The target is a blue (type 1) copper domain-containing protein from a Gemmatimonadota bacterium.

Target sequence: MRARLMIVPLAAAILACGGSSDSTAPGTGSTGGTGGTGGTTPVATTSVEMLNTSFTPRAIRVAPGATVTWTNSDGIAHNVTFAAAANVPASANFAAGSVALQMPAAAGTYAYSCTLHPGMSGTVTVQ

Starting antibody Fv, with each chain numbered sequentially: VH: EVQLQESGPSLVKPSQTLSLTCSVTGDSVASGIWSWIRKFPGNKLEYMGYISRYGNTHYHPSLKSRISITRDTSKNQHYLQLSSVTTEDTATYYCANANLEYWGEGTLVTVSA VL: DIVLTQSPATLSVTPGDSVSLSCRASQSISNVLHWYQQKSHESPRLLIKYASESLSGIPSRFSGSGSGTDFTLSINSVETEDFGMYFCQQGLILPATFGGGTKLEIK

Folding the sequences together gives this model.
């Protein structure tokens, strides 16, 4: 008898357009990379785009335990991999759609990257 | 089920612009990434480029000066334009989704005087 | 551009034989290597994604292996409907590229 288990990671794209008035985060060594320069004021959002081999916004700010959604718009494979200390499981490689990862409850700035593309990195600040 | 179908002329004269349409059903052009691929005589496949969900495009470097991929989300279609064609652009043209799991049937375009 | 070299260019086999098709990348592409079948007058059909992941609707006689630069598509007990072209494709580094193909033909 055939098995008809199709495992398609379907992430609902939840567009949450929150207020973006950010204050400077004190005393953190943020290492997120954007195409921009200057202060890395995190954007209040739970949605990140993967585009031009970059995370946009590169630095975001979320509530403790928030679910953040990464959408791949690049047409090549990417992943979202946090440093081990964050205890956030890495996403699978994906070339289409979105993945959702739950952020830690502990306040802090958590760096992540795509392990397939050197230099493709970002940060999530949990306040 | 996602389905894709190419349409457009099968014969184009040198120096003209090749224009093709991909009609998509079973998914939204506005929310996906949509690709064009061509297969030359002799079975060589070339990934031509894509258009992303925000309308951003990426093109094969050898085509960058001649290629345009656009979309019309109200018609659920995306389009290929290739300008200044030569006989070397004779190929079967396919549209596909981002991960190249769903392909159109392909349309042969011959560039001939 | 990442060059994918497929070998052999042609495999002539009898139905029931088991075969392996090779794809070698000019630099590491991790596991981001996909295999396609294309029969005469048809569109390419995705057989294996990410080197070894099977897909719904693809016969279990197709399997893939490899990582880095060396990849293999295996067909256990070739059936008459399997004859055609097989292409590998990498999706790690733009531009995405295809191998030159292997023709599987009846002996």
């Amino acid at each position: 008898m055939r098995a008809r288990l199709m495992i398609v990671p379907l992430a609902a794209a939840i567009l949450a357009c929150g207020g973006s008035s950010d204050s400077t985060a004190p005393g953190t060594g943020s290492t997120g990379g954007t195409g921009g320069t200057g202060g890395t004021t995190p954007v209040a959002t739970t949605s990140v785009e993967m585009l031009n081999t970059s995370f946009t916004p590169r630095a975001i700010r979320v509530a403790p335990g928030a679910t953040v959604t990464w959408t791949n718009s690049d047409g090549i494979a990417h992943n979202v991999t946090f440093a081990a200390a964050a205890n956030v499981p890495a996403s699978a490689n994906f070339a289409a759609g979105s993945v959702a990862l739950q952020m830690p409850a502990a306040a802090g700035t958590y760096a992540y990257s795509c392990t397939l593309h050197p230099g493709m990195s970002g940060t999530v600040t949990v306040q | 089920e996602v389905q894709l179908q190419e349409s457009g002329p099968s014969l184009v004269k040198p120096s003209q612009t090749l224009s093709l349409t991909c009609s998509v059903t079973g998914d939204s052009v506005a929310s996906g990434i949509w690709s064009w691929i061509r297969k030359f005589p002799g079975n060589k496949l070339e990934y031509m480029g894509y258009i992303s969900r925000y309308g951003n495009t990426h093109y094969h470097p050898s085509l960058k000066s001649r290629i345009s991929i656009t979309r019309d989300t109200s018609k659920n279609q995306h389009y290929l334009q290739l300008s200044s064609v030569t006989t070397e652009d004779t190929a079967t043209y396919y549209c596909a989704n981002a991960n190249l799991e769903y392909w159109g049937e392909g349309t042969l375009v011959t560039v001939s005087a | 551009d990442i060059v994918l070299t497929q070998s052999p260019a042609t495999l002539s086999v009898t139905p029931g034989d088991s075969v392996s098709l090779s794809c070698r990348a000019s630099q590491s592409i991790s596991n981001v290597l996909h295999w396609y079948q294309q029969k005469s007058h048809e569109s390419p059909r995705l057989l294996i994604k990410y080197a070894s992941e099977s897909l719904s609707g693809i016969p279990s006689r197709f399997s893939g292996s490899g990582s880095g630069t060396d990849f293999t598509l295996s067909i256990n007990s070739v059936e008459t409907e399997d004859f055609g072209m097989y292409f590998c494709q990498q999706g790690l580094i733009l531009p995405a590229t295809f191998g030159g193909g292997t023709k599987l033909e009846i002996k």

All structures here are models, and every statement about binding is a prediction drawn from them, not a measurement.

The first variant is heavy Y54L, and its predicted affinity is much higher than that of the starting design. In CDR-H2, Tyr54 rests against the target's Glu49. Leucine keeps that contact and also reaches target Ser73. The antibody settles into a somewhat different position, and light Tyr50 gives up its hydrogen bond to the backbone of target Ala95. A compact, branched side chain may fit beside Glu49 more easily than an aromatic ring, although with the whole binder moving, the gain need not be purely local. This variant becomes the reference, the design on which further replacements are built and against which they are judged.

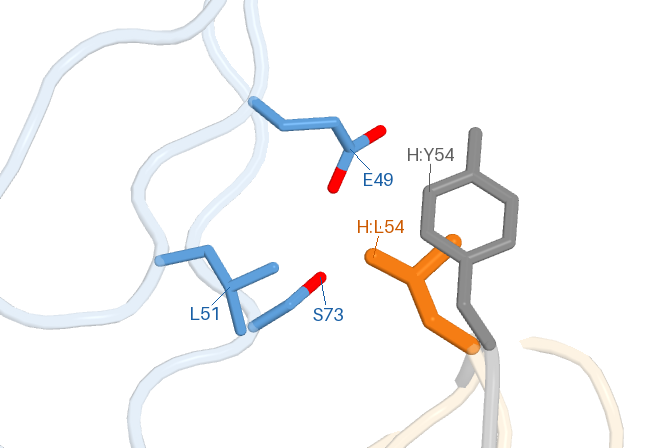
Heavy Y54L near target Glu49, Leu51 and Ser73, with the old side chain in gray, the new one in orange and the target's residues in blue. In every panel, a dashed line is a polar contact in that particular model; the description keeps to bonds found in a majority of the models.

With heavy H58R, the modelled interface is about as good as before. His58, also in CDR-H2, has no consistent contact with the target, whereas the longer arginine forms a salt bridge with target Asp74. That looks attractive, but pairing charges means stripping water from both and restraining a flexible side chain, and those costs may cancel the benefit. The reference keeps His58.

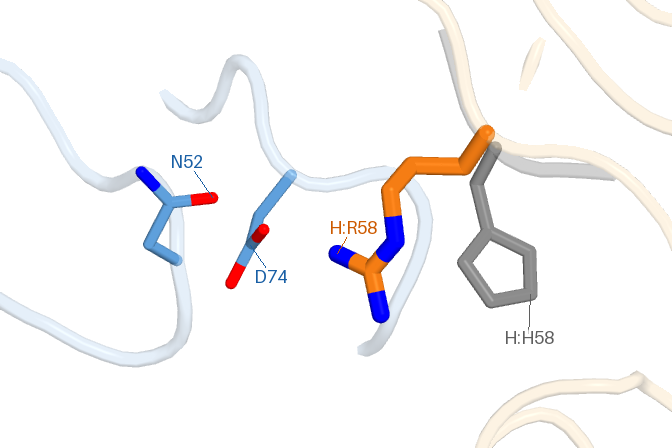
Heavy H58R with target Asn52 and Asp74, the old binder superimposed on the new pose.

Next comes light I93E, in CDR-L3, which the calculation favors. Isoleucine only grazes target Ile76, and glutamate does the same, so the contacts do not explain the gain. One possibility is that a position lying mostly outside the interface is better served by a water-friendly side chain than by a greasy one. Glu93 is carried forward in the new reference.

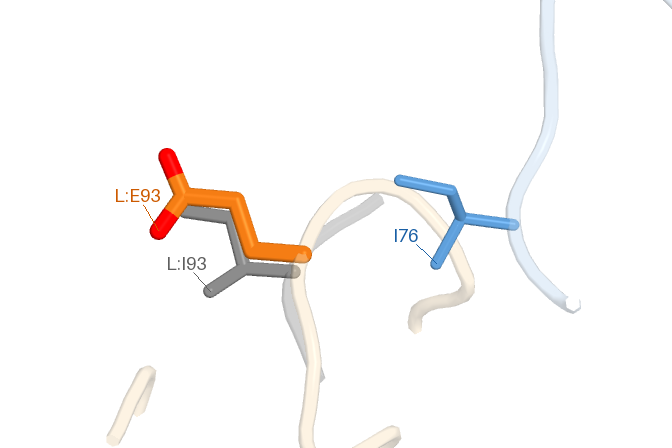
Light I93E beside target Ile76.

Light N31D gives a lower predicted affinity. Asn31, in CDR-L1, hydrogen bonds to the target's Asn93, and aspartate keeps a bond to the same partner. Nearby, light Tyr50 recovers its hydrogen bond to the backbone of target Ala95 but loses the packing it has in the reference against target Ala77. Asparagine and aspartate are almost the same shape, so the penalty may come from placing a charge where a neutral amide suffices, or from the altered seating of Tyr50. Asn31 stays.

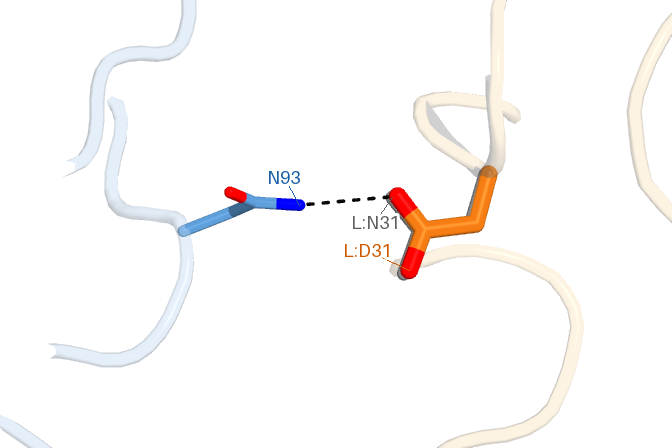
Light N31D and target Asn93, with the old binder overlaid on the new pose.

For light L92Y, the predicted effect is negative. Leu92 in CDR-L3 lies against target Leu116 and His117, and its backbone hydrogen bonds to His117. Tyrosine preserves all of this and adds a hydrogen bond to the backbone of Leu116. The extra bond evidently does not ensure a better result. Perhaps the rigid ring and its polar hydroxyl suit this patch less well than a purely aliphatic side chain does. The replacement is dropped.

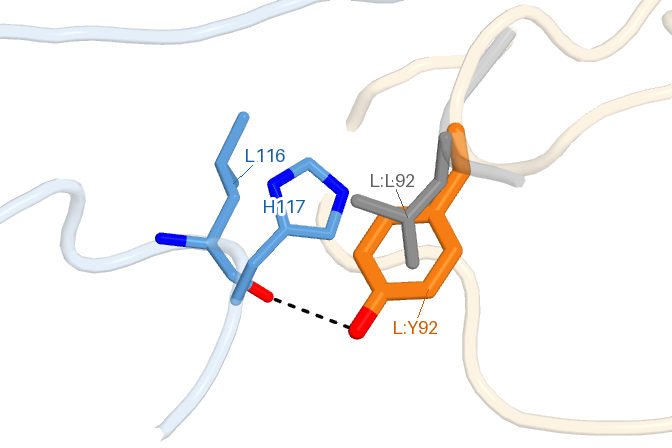
Light L92Y against target Leu116 and His117.

Light E93D leaves predicted affinity essentially unchanged. Glutamate brushes target Ile76, and the shorter aspartate brushes both Ile76 and His117 without engaging either firmly. The two acids appear interchangeable, which fits a position where general polarity or charge matters more than exact reach. The reference retains Glu93.

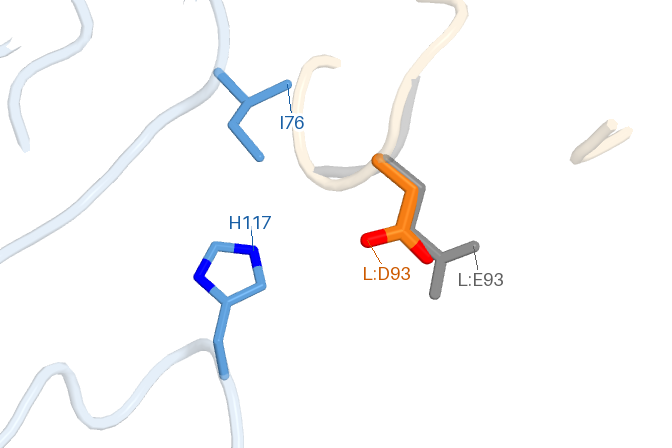
Light E93D near target Ile76 and His117, the old binder superimposed on the new pose.

With light L92E, the modelled interface deteriorates sharply. Leucine's contacts with target Leu116 and His117 have no counterpart to examine, because the variant cannot be placed on the target with confidence. A plausible reading is that a carboxylate is a poor substitute for a hydrocarbon next to Leu116. Taken with the tyrosine result, this suggests that the site prefers a nonpolar side chain of moderate size. An acid that is welcome at light position 93 is thus poorly tolerated just one residue away, and Leu92 remains.

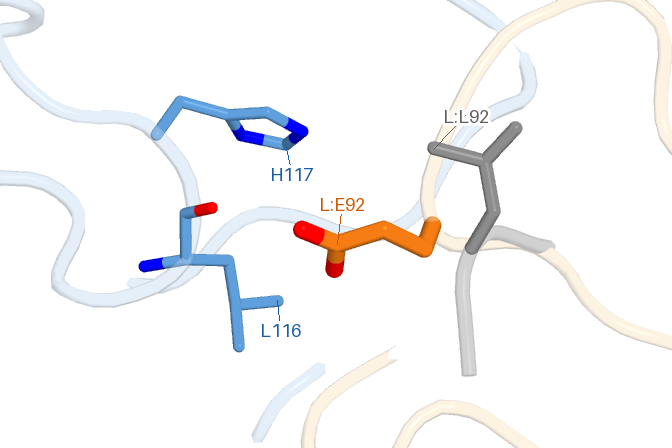
Light L92E, shown with target Leu116 and His117.

Light G91R is disfavored by the calculation. Gly91 in CDR-L3 makes a backbone-to-backbone hydrogen bond with target Ala77. Arginine keeps it and adds a hydrogen bond to the backbone of target Gly75, but light Tyr50 loses its contact with Ala77, as it does in the N31D variant. Where the main chains approach this closely, a long, charged side chain may be hard to accommodate without disturbing its neighbours. The reference keeps glycine.

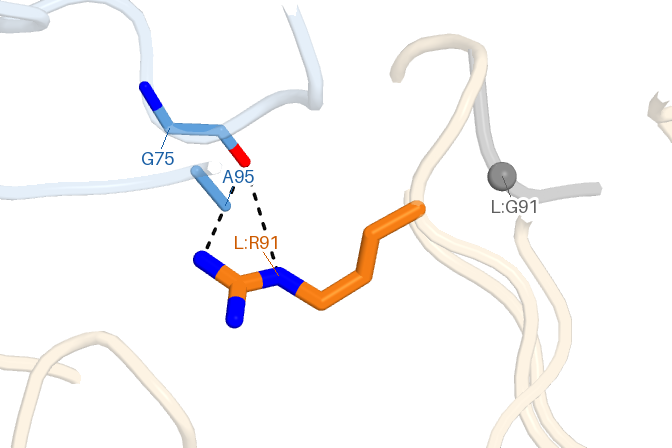
Light G91R with target Gly75 and Ala95.

The following variant combines light Y50T + E93R, and predicted affinity is far lower. In the reference, Tyr50 of CDR-L2 lies against target Ala77 and Asn93, while light Glu93 only skims target Ile76. The variant yields no reliable binding geometry, so its new contacts are unknown. Threonine removes a broad aromatic surface, and arginine reverses the charge at a position where acids do well. Either could be responsible, and neither is tested alone. Both are discarded.

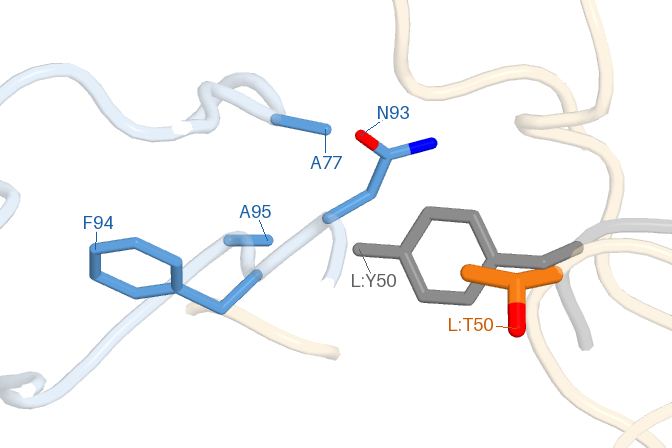
Light Y50T with target Ala77, Asn93, Phe94 and Ala95.

Heavy S52N improves the modelled interface. Ser52 in CDR-H2 already touches target Ser73. Asparagine maintains that contact and adds a hydrogen bond to the Ser73 backbone. Its amide reaches a little farther than the serine hydroxyl, which probably lets it satisfy a main-chain group on this loop without bringing in much bulk or any charge. The reference now includes heavy Asn52.

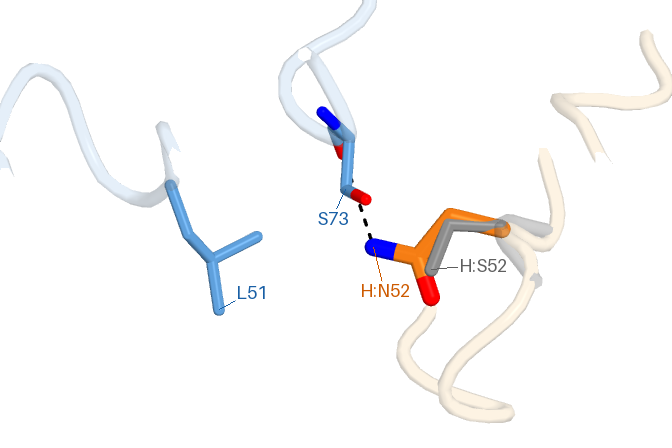
Heavy S52N near target Leu51 and Ser73, with the old binder overlaid on the new pose.

When heavy N52R + L54G are made together, the predicted effect is negative. Arg52 lies along target Leu51 and Ser73 but lacks asparagine's hydrogen bond to the Ser73 backbone. Gly54 has no side chain with which to replace leucine's contact with target Glu49. In addition, heavy Tyr50 no longer rests against target Gly75. Any of these losses could contribute, so the blame cannot be divided between the replacements. Heavy Asn52 and Leu54 are retained.

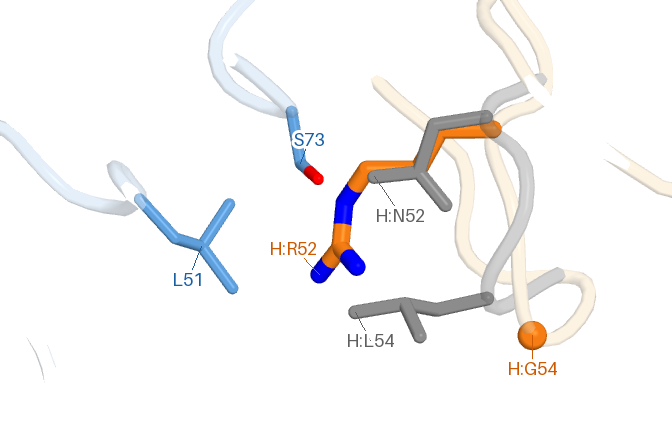
Heavy N52R + L54G with target Leu51 and Ser73, the old binder superimposed on the new pose.

Heavy H58R, now on the reference that carries heavy Asn52, makes no appreciable difference to predicted affinity. Histidine still has no lasting contact with the target. Arginine again forms the salt bridge with target Asp74, this time also hydrogen bonding to the target's own Asn52, and the binder moves somewhat. In both backgrounds, then, new polar contacts from this position bring no net gain, consistent with their only repaying the cost of lost water and flexibility. His58 stays.

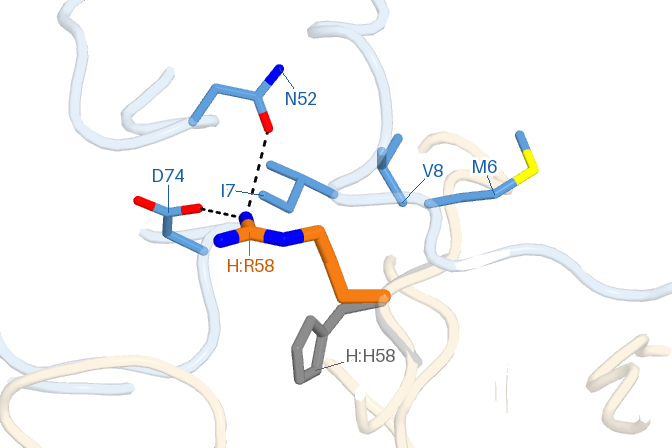
Heavy H58R with target Asn52 and Asp74 and the N-terminal Met6, Ile7 and Val8, the old binder overlaid on the new pose.

For heavy G26N + A98G, predicted affinity is higher. Position 26 in CDR-H1 makes no persistent contact with the target as either glycine or asparagine. In CDR-H3, Ala98 sits against target Ala96, whereas glycine only just reaches it, and the antibody adjusts its position. With contact reduced, there is no direct explanation for the gain. A change in loop shape or flexibility might allow better seating, but neither replacement can be credited separately. Both join the reference.

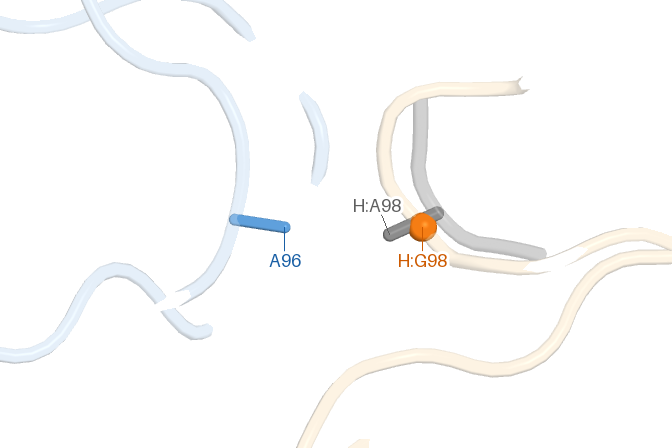
Heavy A98G beside target Ala96.

The calculation disfavors light N31W. Asparagine's hydrogen bond to target Asn93 disappears, the tryptophan leans on target Leu116 instead, and the binder is repositioned. The new hydrophobic contact apparently does not make up for what is lost. Since aspartate also does worse here while keeping the bond, the position seems to call for a side chain that is small, polar and uncharged all at once. Light Asn31 is kept.

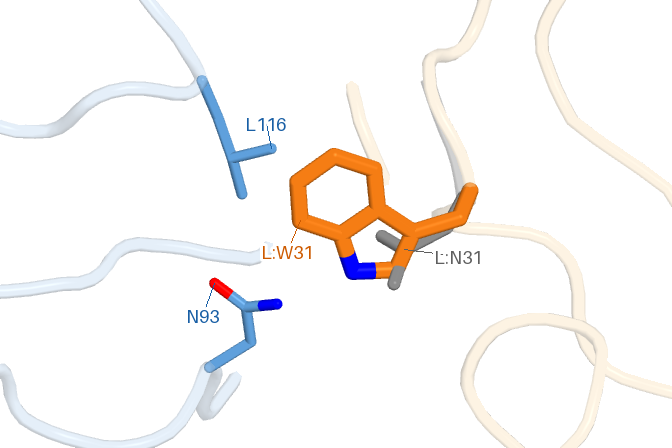
Light N31W with target Asn93 and Leu116, the old binder superimposed on the new pose.

With heavy I33F, the modelled interface deteriorates. In the reference, Ile33 of CDR-H1 contacts target Ser73, and phenylalanine extends that footprint to Asp74 and Gly75. Touching more of this loop is not necessarily helpful: the ring may crowd it, or shield polar groups without offering them hydrogen bonds. Isoleucine remains.

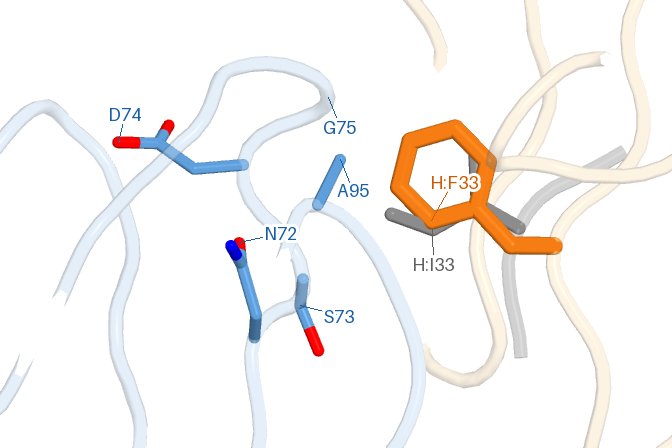
Heavy I33F with target Asn72, Ser73, Asp74, Gly75 and Ala95.

The best design overall carries heavy G26N + S52N + Y54L + A98G and light I93E. Its predicted affinity is much higher than that of the starting antibody, and its interface is modelled with confidence.

Final sequence: VH: EVQLQESGPSLVKPSQTLSLTCSVTNDSVASGIWSWIRKFPGNKLEYMGYINRLGNTHYHPSLKSRISITRDTSKNQHYLQLSSVTTEDTATYYCANGNLEYWGEGTLVTVSA VL: DIVLTQSPATLSVTPGDSVSLSCRASQSISNVLHWYQQKSHESPRLLIKYASESLSGIPSRFSGSGSGTDFTLSINSVETEDFGMYFCQQGLELPATFGGGTKLEIK

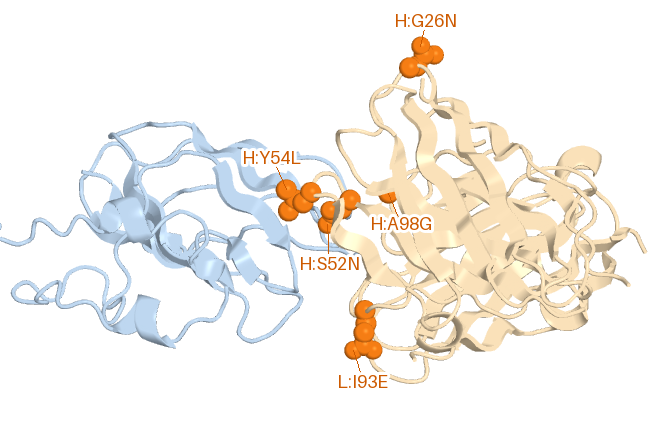
The whole final complex, with the target in pale blue, the binder in pale orange and the side chains that differ from the start as orange spheres.

The predictions favor a binder that follows the target's Ser73 to Ala77 loop closely and bonds to its backbone. Heavy Asn52 does so at Ser73, heavy Tyr50 at Asp74 and light Gly91 at Ala77, while heavy Ile33 and light Leu94 supply aliphatic packing at Ser73 and Ile76. On one flank, target Glu49 forms a salt bridge with heavy Arg53 and touches heavy Leu54, where leucine is much preferred to tyrosine. On the other, target Leu116 and His117 are best served by the nonpolar light Leu92, and target Asn93 by the neutral amide of light Asn31. Light Val32 and Tyr50 complete the packing around Ala77. Heavy Tyr50 and Arg53 and light Val32 and Leu94 are never varied, and light Tyr50 only as part of a pair, so their roles rest mainly on the modelled contacts.

Outside that core, the calculation prefers an acid to isoleucine at light 93, favors heavy Asn26 and Gly98 as a pair, and is indifferent to a salt bridge from heavy 58. It argues against large aromatic rings at heavy 33, light 31 and light 92, against arginine at light 91, and against acids at light 31 and especially light 92. Extra contacts alone are a poor guide on this surface, where the predictions generally favor compact side chains that preserve the existing fit.